# Nanobody mutations against sensor protein FixL

The starting design was a 112-residue nanobody whose three CDR loops lay against a strand of sensor protein FixL and the neighbouring helices and loop.

Target sequence: MASFDHEQLVAVIPDAVIVSGPDGRITFWNAAAERIFGFSAEEAIGQSLDLIIPERQRPAHWNGYEKTMQTGVTRYGTSLLKVPALHKDGSSLSIAFTVALMHDADGTISGIVAVVRDETERWQQDRELRRKLKELQAKVAE

Starting nanobody: EVQLVESGGGLVQAGGSLRLSCVASGIIDDNYYMAWYRQPPGNERDWVATIFSGGTYYADSVKGRFTVSRDNAKNTLYLQMNSLEPEDTATYYCWDGYLDIWGQGTLVTVSS

Co-folded model of the target and the binder:
Amino acid sequence: MASFDHEQLVAVIPDAVIVSGPDGRITFWNAAAERIFGFSAEEAIGQSLDLIIPERQRPAHWNGYEKTMQTGVTRYGTSLLKVPALHKDGSSLSIAFTVALMHDADGTISGIVAVVRDETERWQQDRELRRKLKELQAKVAE
Amino acid sequence: EVQLVESGGGLVQAGGSLRLSCVASGIIDDNYYMAWYRQPPGNERDWVATIFSGGTYYADSVKGRFTVSRDNAKNTLYLQMNSLEPEDTATYYCWDGYLDIWGQGTLVTVSS
């Protein structure tokens, strides 16, 4: 009988699964993270989370990250967070995600895991449909 | 679609206070990444403050003087600006980071 394969489970999840350590460097990057953000695991692991954080948002992100590491508590609970992100090609992403803290055996924070859904295409498609509807409505009115 | 409209700018003497408002036409809640930016005359937009999921974050230049807050019932983001300095003169913009939309801006002029 096969045992449950947690590595395969995380690897096949269609949302991104990203783990970063206390220093904010990426330690895990699943296949969905490669698809969504454009970086391979080889490119991402060992890099700072700055890899996917737009430059304008980095100060706020790191202030929050450092507070979480210092306090051992996330204010977010299970809330779905909605933020900008950066694709490898420089384009902007709209992402929705949840976070959880990971701990070593002694209870020390070893990192943060994020589960990330890319919602960029959904709202871009909604915007385009609304634009086309306005154009068609203008033509019908003439 | 969601639109952001800033207000509350104006002329104020150094040391004075202003409160800026950003009203959203759609629902924004604590889980949305919202921020204030400012654009001094002839310069690029600079980050001022962020509010996100119960946390507030500030650029070093405004820390201790500015306070960002949110009223979810009114779909409104606020920036309380105290101890204003001439260097705070700028057009102030509200930004929704998830939808990537900006308001039209409100001008703040701080005279010496």

Numbering is sequential along each chain. In CDR1, binder Asn31 and Tyr33 formed backbone hydrogen bonds with target Lys82. In CDR2, binder Phe52 covered target Leu81 and Val83, and in CDR3, binder Trp95 rested on target Pro84.

All structures were computed, and every effect reported here came from a model's assessment of the interface, not from measurement. Each trial mutated the template, meaning the best design so far, and was compared with it.

## Trial 1

With p.Tyr32Leu + p.Ser53Gly + p.Gly55Arg, predicted affinity fell. Binder Tyr32 had hydrogen-bonded to target Lys82, which leucine cannot do, and binder Ser53 had touched target Tyr76. Binder Gly55 had no steady partner. The variant could not be placed reliably, leaving the cause open.

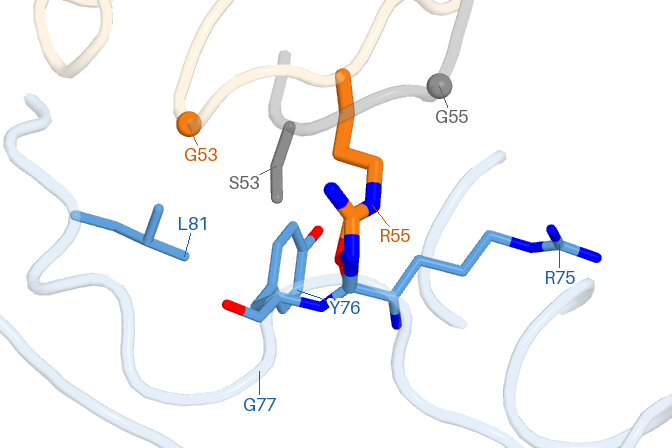
Binder p.Ser53Gly and p.Gly55Arg near target Arg75, Tyr76 and Leu81, with old side chains gray, new ones orange and target residues blue. Each close-up shows one of several predicted models, with close polar atoms joined by dashes; the text counts only contacts that most of the models share.

## Trial 2

p.Tyr32Met + p.Tyr33Arg came out far behind in the prediction, with no dependable binding mode. Both CDR1 rings were removed, including that of binder Tyr33, which had lain across target Gln57, Val83 and Pro84. A charged arginine may have suited that largely nonpolar patch poorly.

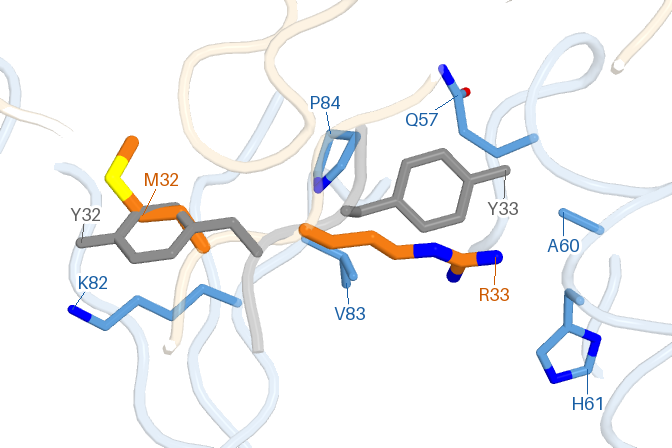
Binder p.Tyr33Arg and p.Tyr32Met near target Gln57, Lys82, Val83 and Pro84.

## Trial 3

Predicted affinity dropped sharply with p.Thr50Leu + p.Tyr98Asp. In CDR2, binder Thr50 had only grazed target Ala60. In CDR3, binder Tyr98 had contacted target Lys82, Ser94 and Ile95 and hydrogen-bonded to target Glu119, a reach that aspartate lacks. The variant's position was too uncertain to assign blame.

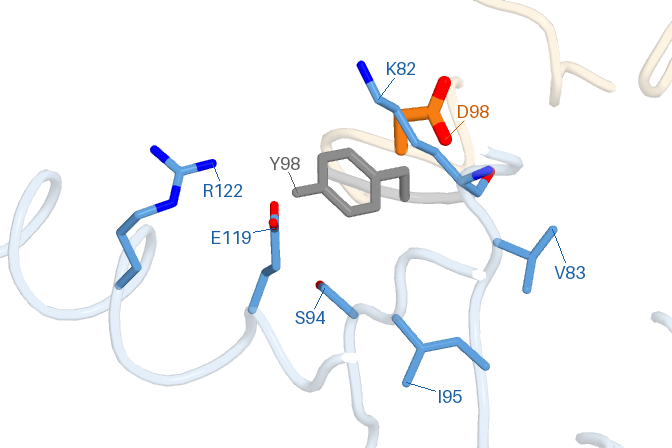
Binder p.Tyr98Asp, overlaid on the earlier design's pose, near target Lys82, Ser94, Ile95 and Glu119.

## Trial 4

p.Gly97Leu + p.Tyr98Ile also finished far behind in the prediction. Binder Gly97 had skimmed target Val83 and Pro84, so leucine may have crowded them, while isoleucine had no hydroxyl to offer target Glu119. No trustworthy complex emerged to confirm either inference.

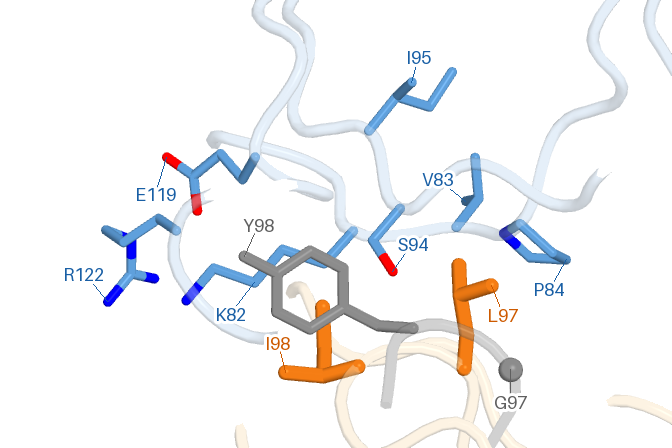
Binder p.Tyr98Ile and p.Gly97Leu, overlaid on the earlier design's pose, near target Val83, Pro84 and Glu119.

## Trial 5

With p.Tyr33Gln + p.Tyr98Glu, predicted affinity rose, and the variant became the template. The nanobody shifted, and binder Glu98 formed a salt bridge with target Arg130 and a hydrogen bond with target Trp123. Binder Gln33 only brushed target Gln57 and Val83, and CDR1 lost hydrogen bonds to target Lys82. Framework residues Tyr37 and Trp47 of the binder, however, reached target Arg56 and Asn63. The gain belonged to the pair, perhaps through this new seating.

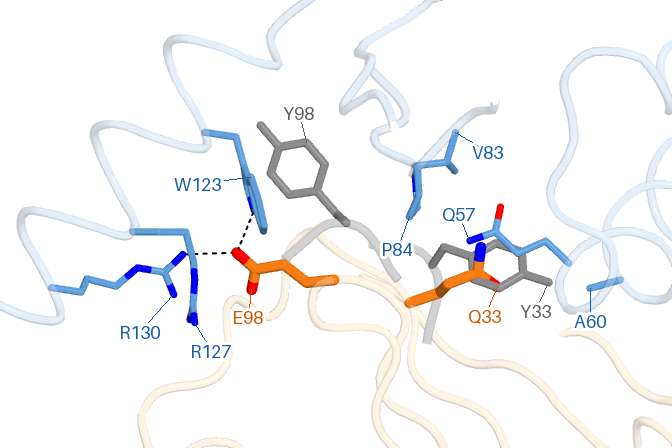
Binder p.Tyr98Glu and p.Tyr33Gln near target Gln57, Val83, Trp123 and Arg130.

## Trial 6

p.Asp29Asn + p.Thr50Tyr + p.Phe52Val lowered predicted affinity steeply and left the docking unresolved. The binder lost a negative charge near target Arg130, gained a bulky ring where Thr50 had met target Ala60, and gave up the ring that had covered target Tyr76 and Leu81. Any of these could have mattered.

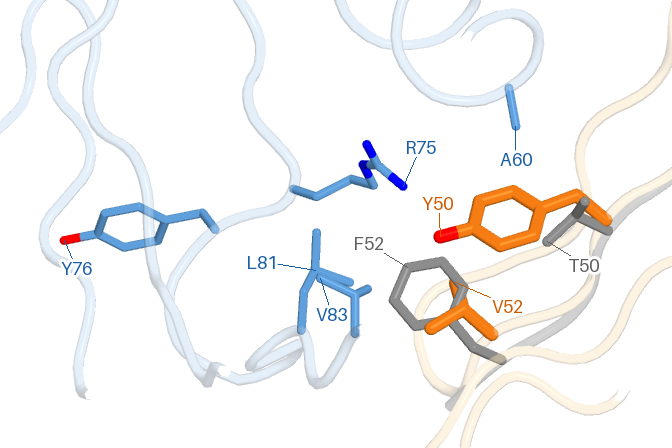
Binder p.Phe52Val and p.Thr50Tyr near target Ala60, Tyr76 and Leu81.

## Trial 7

The prediction put p.Gly26Tyr + p.Thr50Ala + p.Gly54Asp far behind. Binder Gly26 had no regular contact, and binder Gly54 had only grazed target Tyr76, but glycines can allow loop shapes that other residues resist. Alanine also offered less surface to target Ala60. No reliable pose was available to test these explanations.

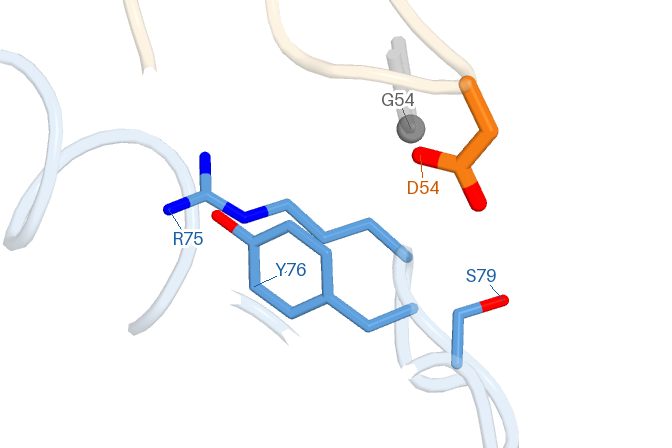
Binder p.Gly54Asp near target Arg75, Tyr76 and Ser79.

## Trial 8

For p.Thr56Phe + p.Tyr58Ala + p.Gly97Leu, predicted affinity fell a long way, and the model could not settle on a complex. Binder Thr56 and Tyr58 had bonded to target Arg75 and Asn63 through backbone atoms, so those contacts did not readily explain the loss. Leucine again added bulk near target Pro84.

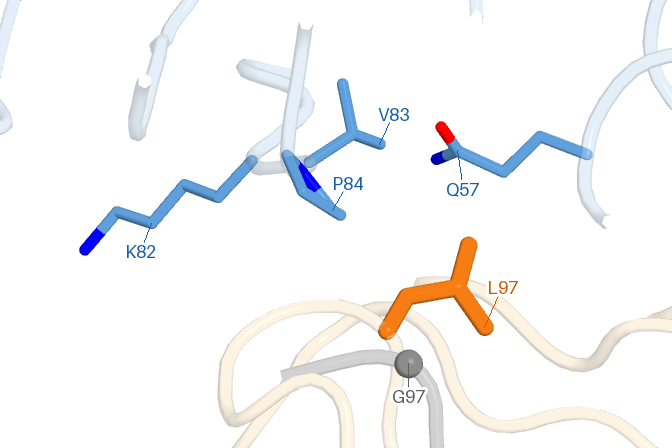
Binder p.Gly97Leu near target Gln57, Val83 and Pro84.

## Trial 9

The single mutation p.Leu99Thr came out far behind in the prediction. Binder Leu99 in CDR3 had leaned against target Arg127, whereas threonine only brushed target Trp123. New polar contacts with target Arg75 and Lys67 elsewhere did not compensate, suggesting that the larger nonpolar side chain mattered in this template.

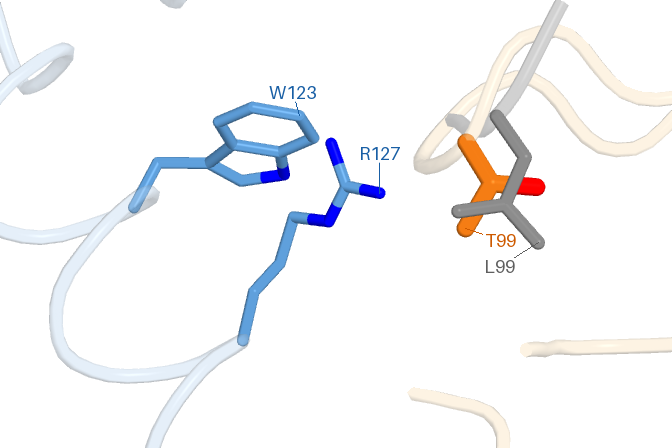
Binder p.Leu99Thr near target Trp123 and Arg127.

## Trial 10

Predicted affinity declined with p.Thr56Trp + p.Tyr57Ser. Binder Trp56 kept the backbone bond to target Arg75 but added no contact. Binder Tyr57 had touched target Gly64 and hydrogen-bonded to target Tyr76, while the shorter serine bonded to target Asn63 instead. Binder Tyr58 lost its own bond to that asparagine.

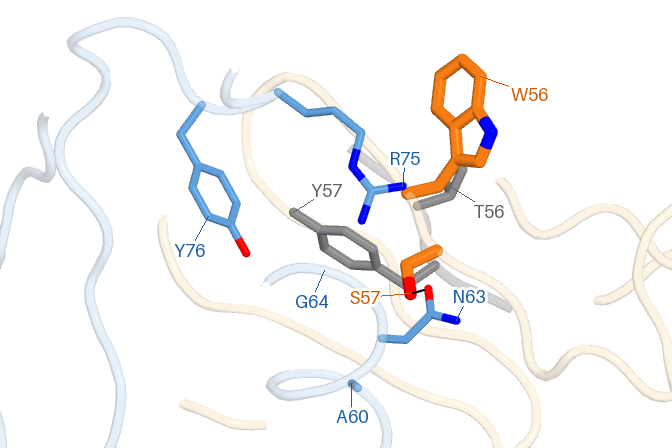
Binder p.Tyr57Ser and p.Thr56Trp near target Asn63, Gly64, Arg75 and Tyr76.

## Trial 11

p.Ser53Phe came out ahead in the prediction and was carried forward. Binder Ser53 had no steady contact in the template, but phenylalanine settled against target Tyr76, Ser79 and Leu81, probably burying nonpolar surface. Binder Phe52 also regained target Val83, and binder Gln33 hydrogen-bonded to target Gln57.

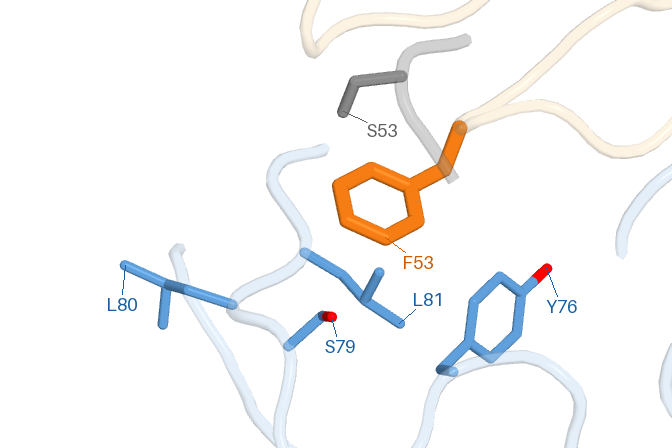
Binder p.Ser53Phe near target Tyr76, Ser79 and Leu81.

## Trial 12

With p.Asn31Glu + p.Tyr57Glu + p.Glu98Tyr, predicted affinity fell. Binder Glu31 and Glu57 formed salt bridges with target Lys82 and Arg75, respectively. Binder Tyr98 stayed against target Trp123 and hydrogen-bonded to target Asp126, but gave up the salt bridge to target Arg130. Binder Thr50 and Phe52 also lost contact with target Ala60 and Val83, and these losses may have outweighed the new charge pairs.

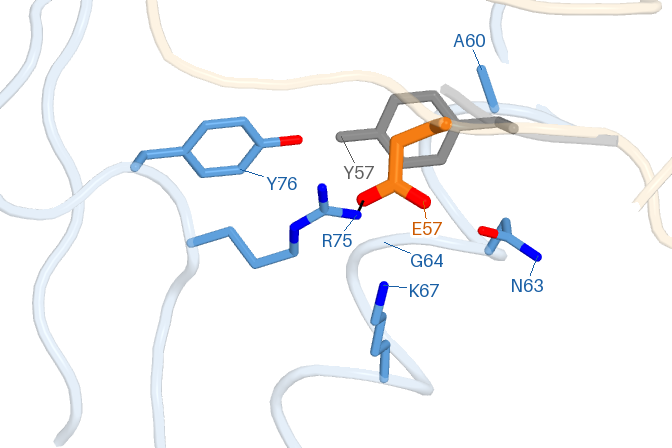
Binder p.Tyr57Glu near target Asn63, Gly64, Arg75 and Tyr76.

## Trial 13

p.Tyr57Leu + p.Gly97Arg + p.Asp100Asn trailed far behind in the prediction, without a credible pose. Leucine could not keep the hydrogen bond to target Tyr76, and arginine added bulk and charge near target Pro84. Asparagine removed the charge that had paired binder Asp100 with target Arg56. Their separate costs were unknown.

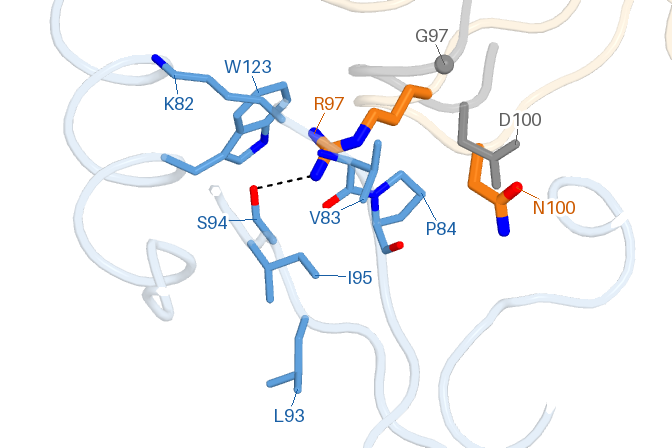
Binder p.Gly97Arg and p.Asp100Asn near target Lys82, Val83, Pro84 and Trp123.

## Trial 14

A large fall in predicted affinity followed p.Ile27Pro + p.Tyr32Phe + p.Tyr58Pro. Binder Ile27 had made a backbone hydrogen bond with target Arg130, and binder Tyr32 had bonded to target Ser94, while binder Tyr58 only grazed target Asn63. Phenylalanine lacks the hydroxyl, and prolines may have distorted the backbone, but the variant's placement remained uncertain.

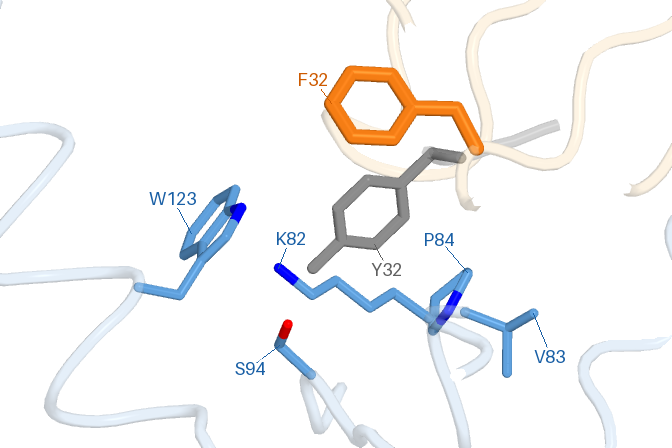
Binder p.Tyr32Phe near target Lys82, Val83, Pro84 and Ser94.

## Trial 15

p.Asp100Glu alone cut predicted affinity sharply. Despite its unchanged charge, the longer CDR3 side chain lay against target Pro84 instead of pairing with target Arg56. CDR1 gained bonds to target Leu80 and Lys82 but lost contacts with target Val83, Ser94 and Arg130. Side-chain length therefore appeared to matter here as well as charge.

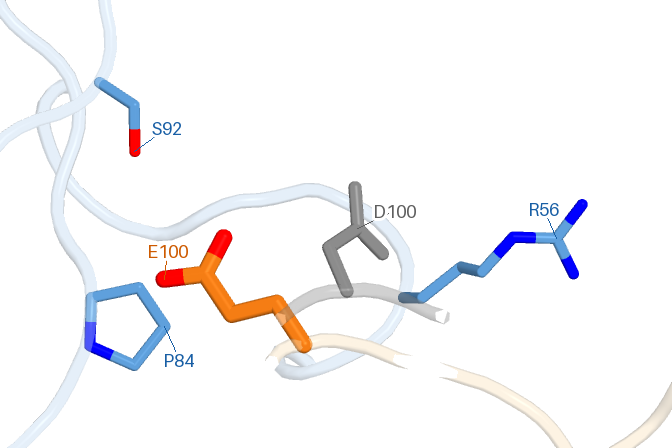
Binder p.Asp100Glu near target Arg56, Pro84 and Ser92.

## Trial 16

p.Asn31Glu + p.Gln33Tyr + p.Tyr57Glu came out far ahead in the prediction and became the template. Binder Asn31 had hardly reached target Lys82, whereas Glu31 formed salt bridges with it and target Arg122, although target Glu119 and Asp126 were close. The restored binder Tyr33 covered target Gln57, Val83 and Pro84. Binder Glu57 kept the hydrogen bond to target Tyr76 and added a salt bridge to target Arg75. Elsewhere, binder Asp29 paired with target Arg127, while binder Tyr32 lost contacts.

Both glutamates had also appeared in trial 12, with Gln33 and Tyr98 in the binder. The contrast suggested that the gain needed binder Tyr33, Glu98 or both.

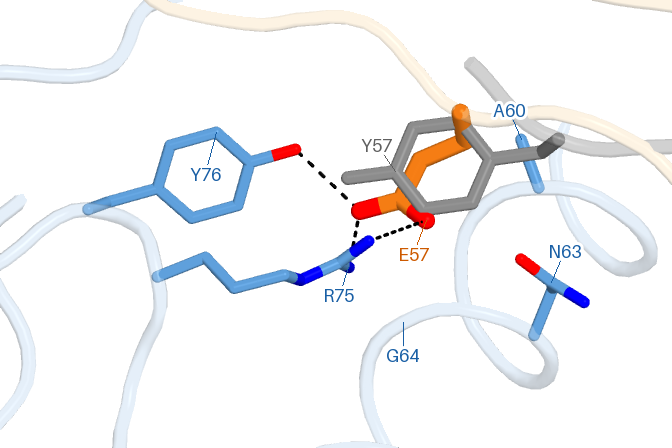
Binder p.Tyr57Glu near target Ala60, Arg75 and Tyr76.

## Trial 17

p.Glu31Gln left predicted affinity essentially unchanged, and the template was kept. Binder Gln31 replaced the salt bridges to target Lys82 and Arg122 with hydrogen bonds and no longer put a negative charge near target Glu119 and Asp126. Weaker attraction and relieved repulsion may have cancelled out.

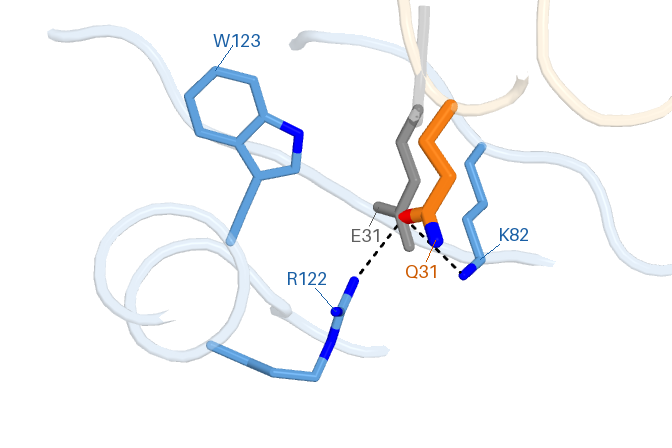
Binder p.Glu31Gln near target Lys82, Arg122 and Trp123.

## The best design and what FixL favored

The best design came from trial 16 and carried p.Asn31Glu + p.Ser53Phe + p.Tyr57Glu + p.Tyr98Glu relative to the start. It was far ahead of the starting design in predicted affinity, with a confidently modelled interface.

Final nanobody: EVQLVESGGGLVQAGGSLRLSCVASGIIDDEYYMAWYRQPPGNERDWVATIFFGGTEYADSVKGRFTVSRDNAKNTLYLQMNSLEPEDTATYYCWDGELDIWGQGTLVTVSS

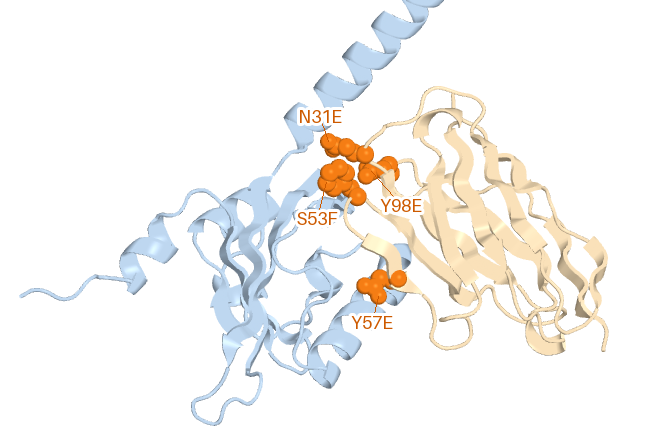
The final complex, with the target pale blue, the binder pale orange and side chains that differ from the start as orange spheres.

The predictions favored aromatic rings over the target strand from Leu81 to Pro84, supplied by binder Tyr33, Phe52 and Phe53. Of these, only Phe53 was tested alone. Binder Glu98 ended against target Pro84 and Trp123, while binder Tyr37, Trp47, Trp95 and Trp102 engaged the target helix from Arg56 to Asn63.

Around this core, the predictions favored acidic groups that reached the target's basic residues: binder Asp29 for target Arg127 and Arg130, binder Glu57 for target Arg75, and binder Asp100 for target Arg56. At binder position 31, facing mixed charges, glutamate and glutamine served about equally.

The clearest changes to avoid were lengthening binder Asp100 to glutamate and replacing binder Leu99 with threonine. Substitutions at binder Tyr32, Thr50 and Gly97 also always fared poorly in the predictions, but each came with other mutations, so the case for preserving them was weaker.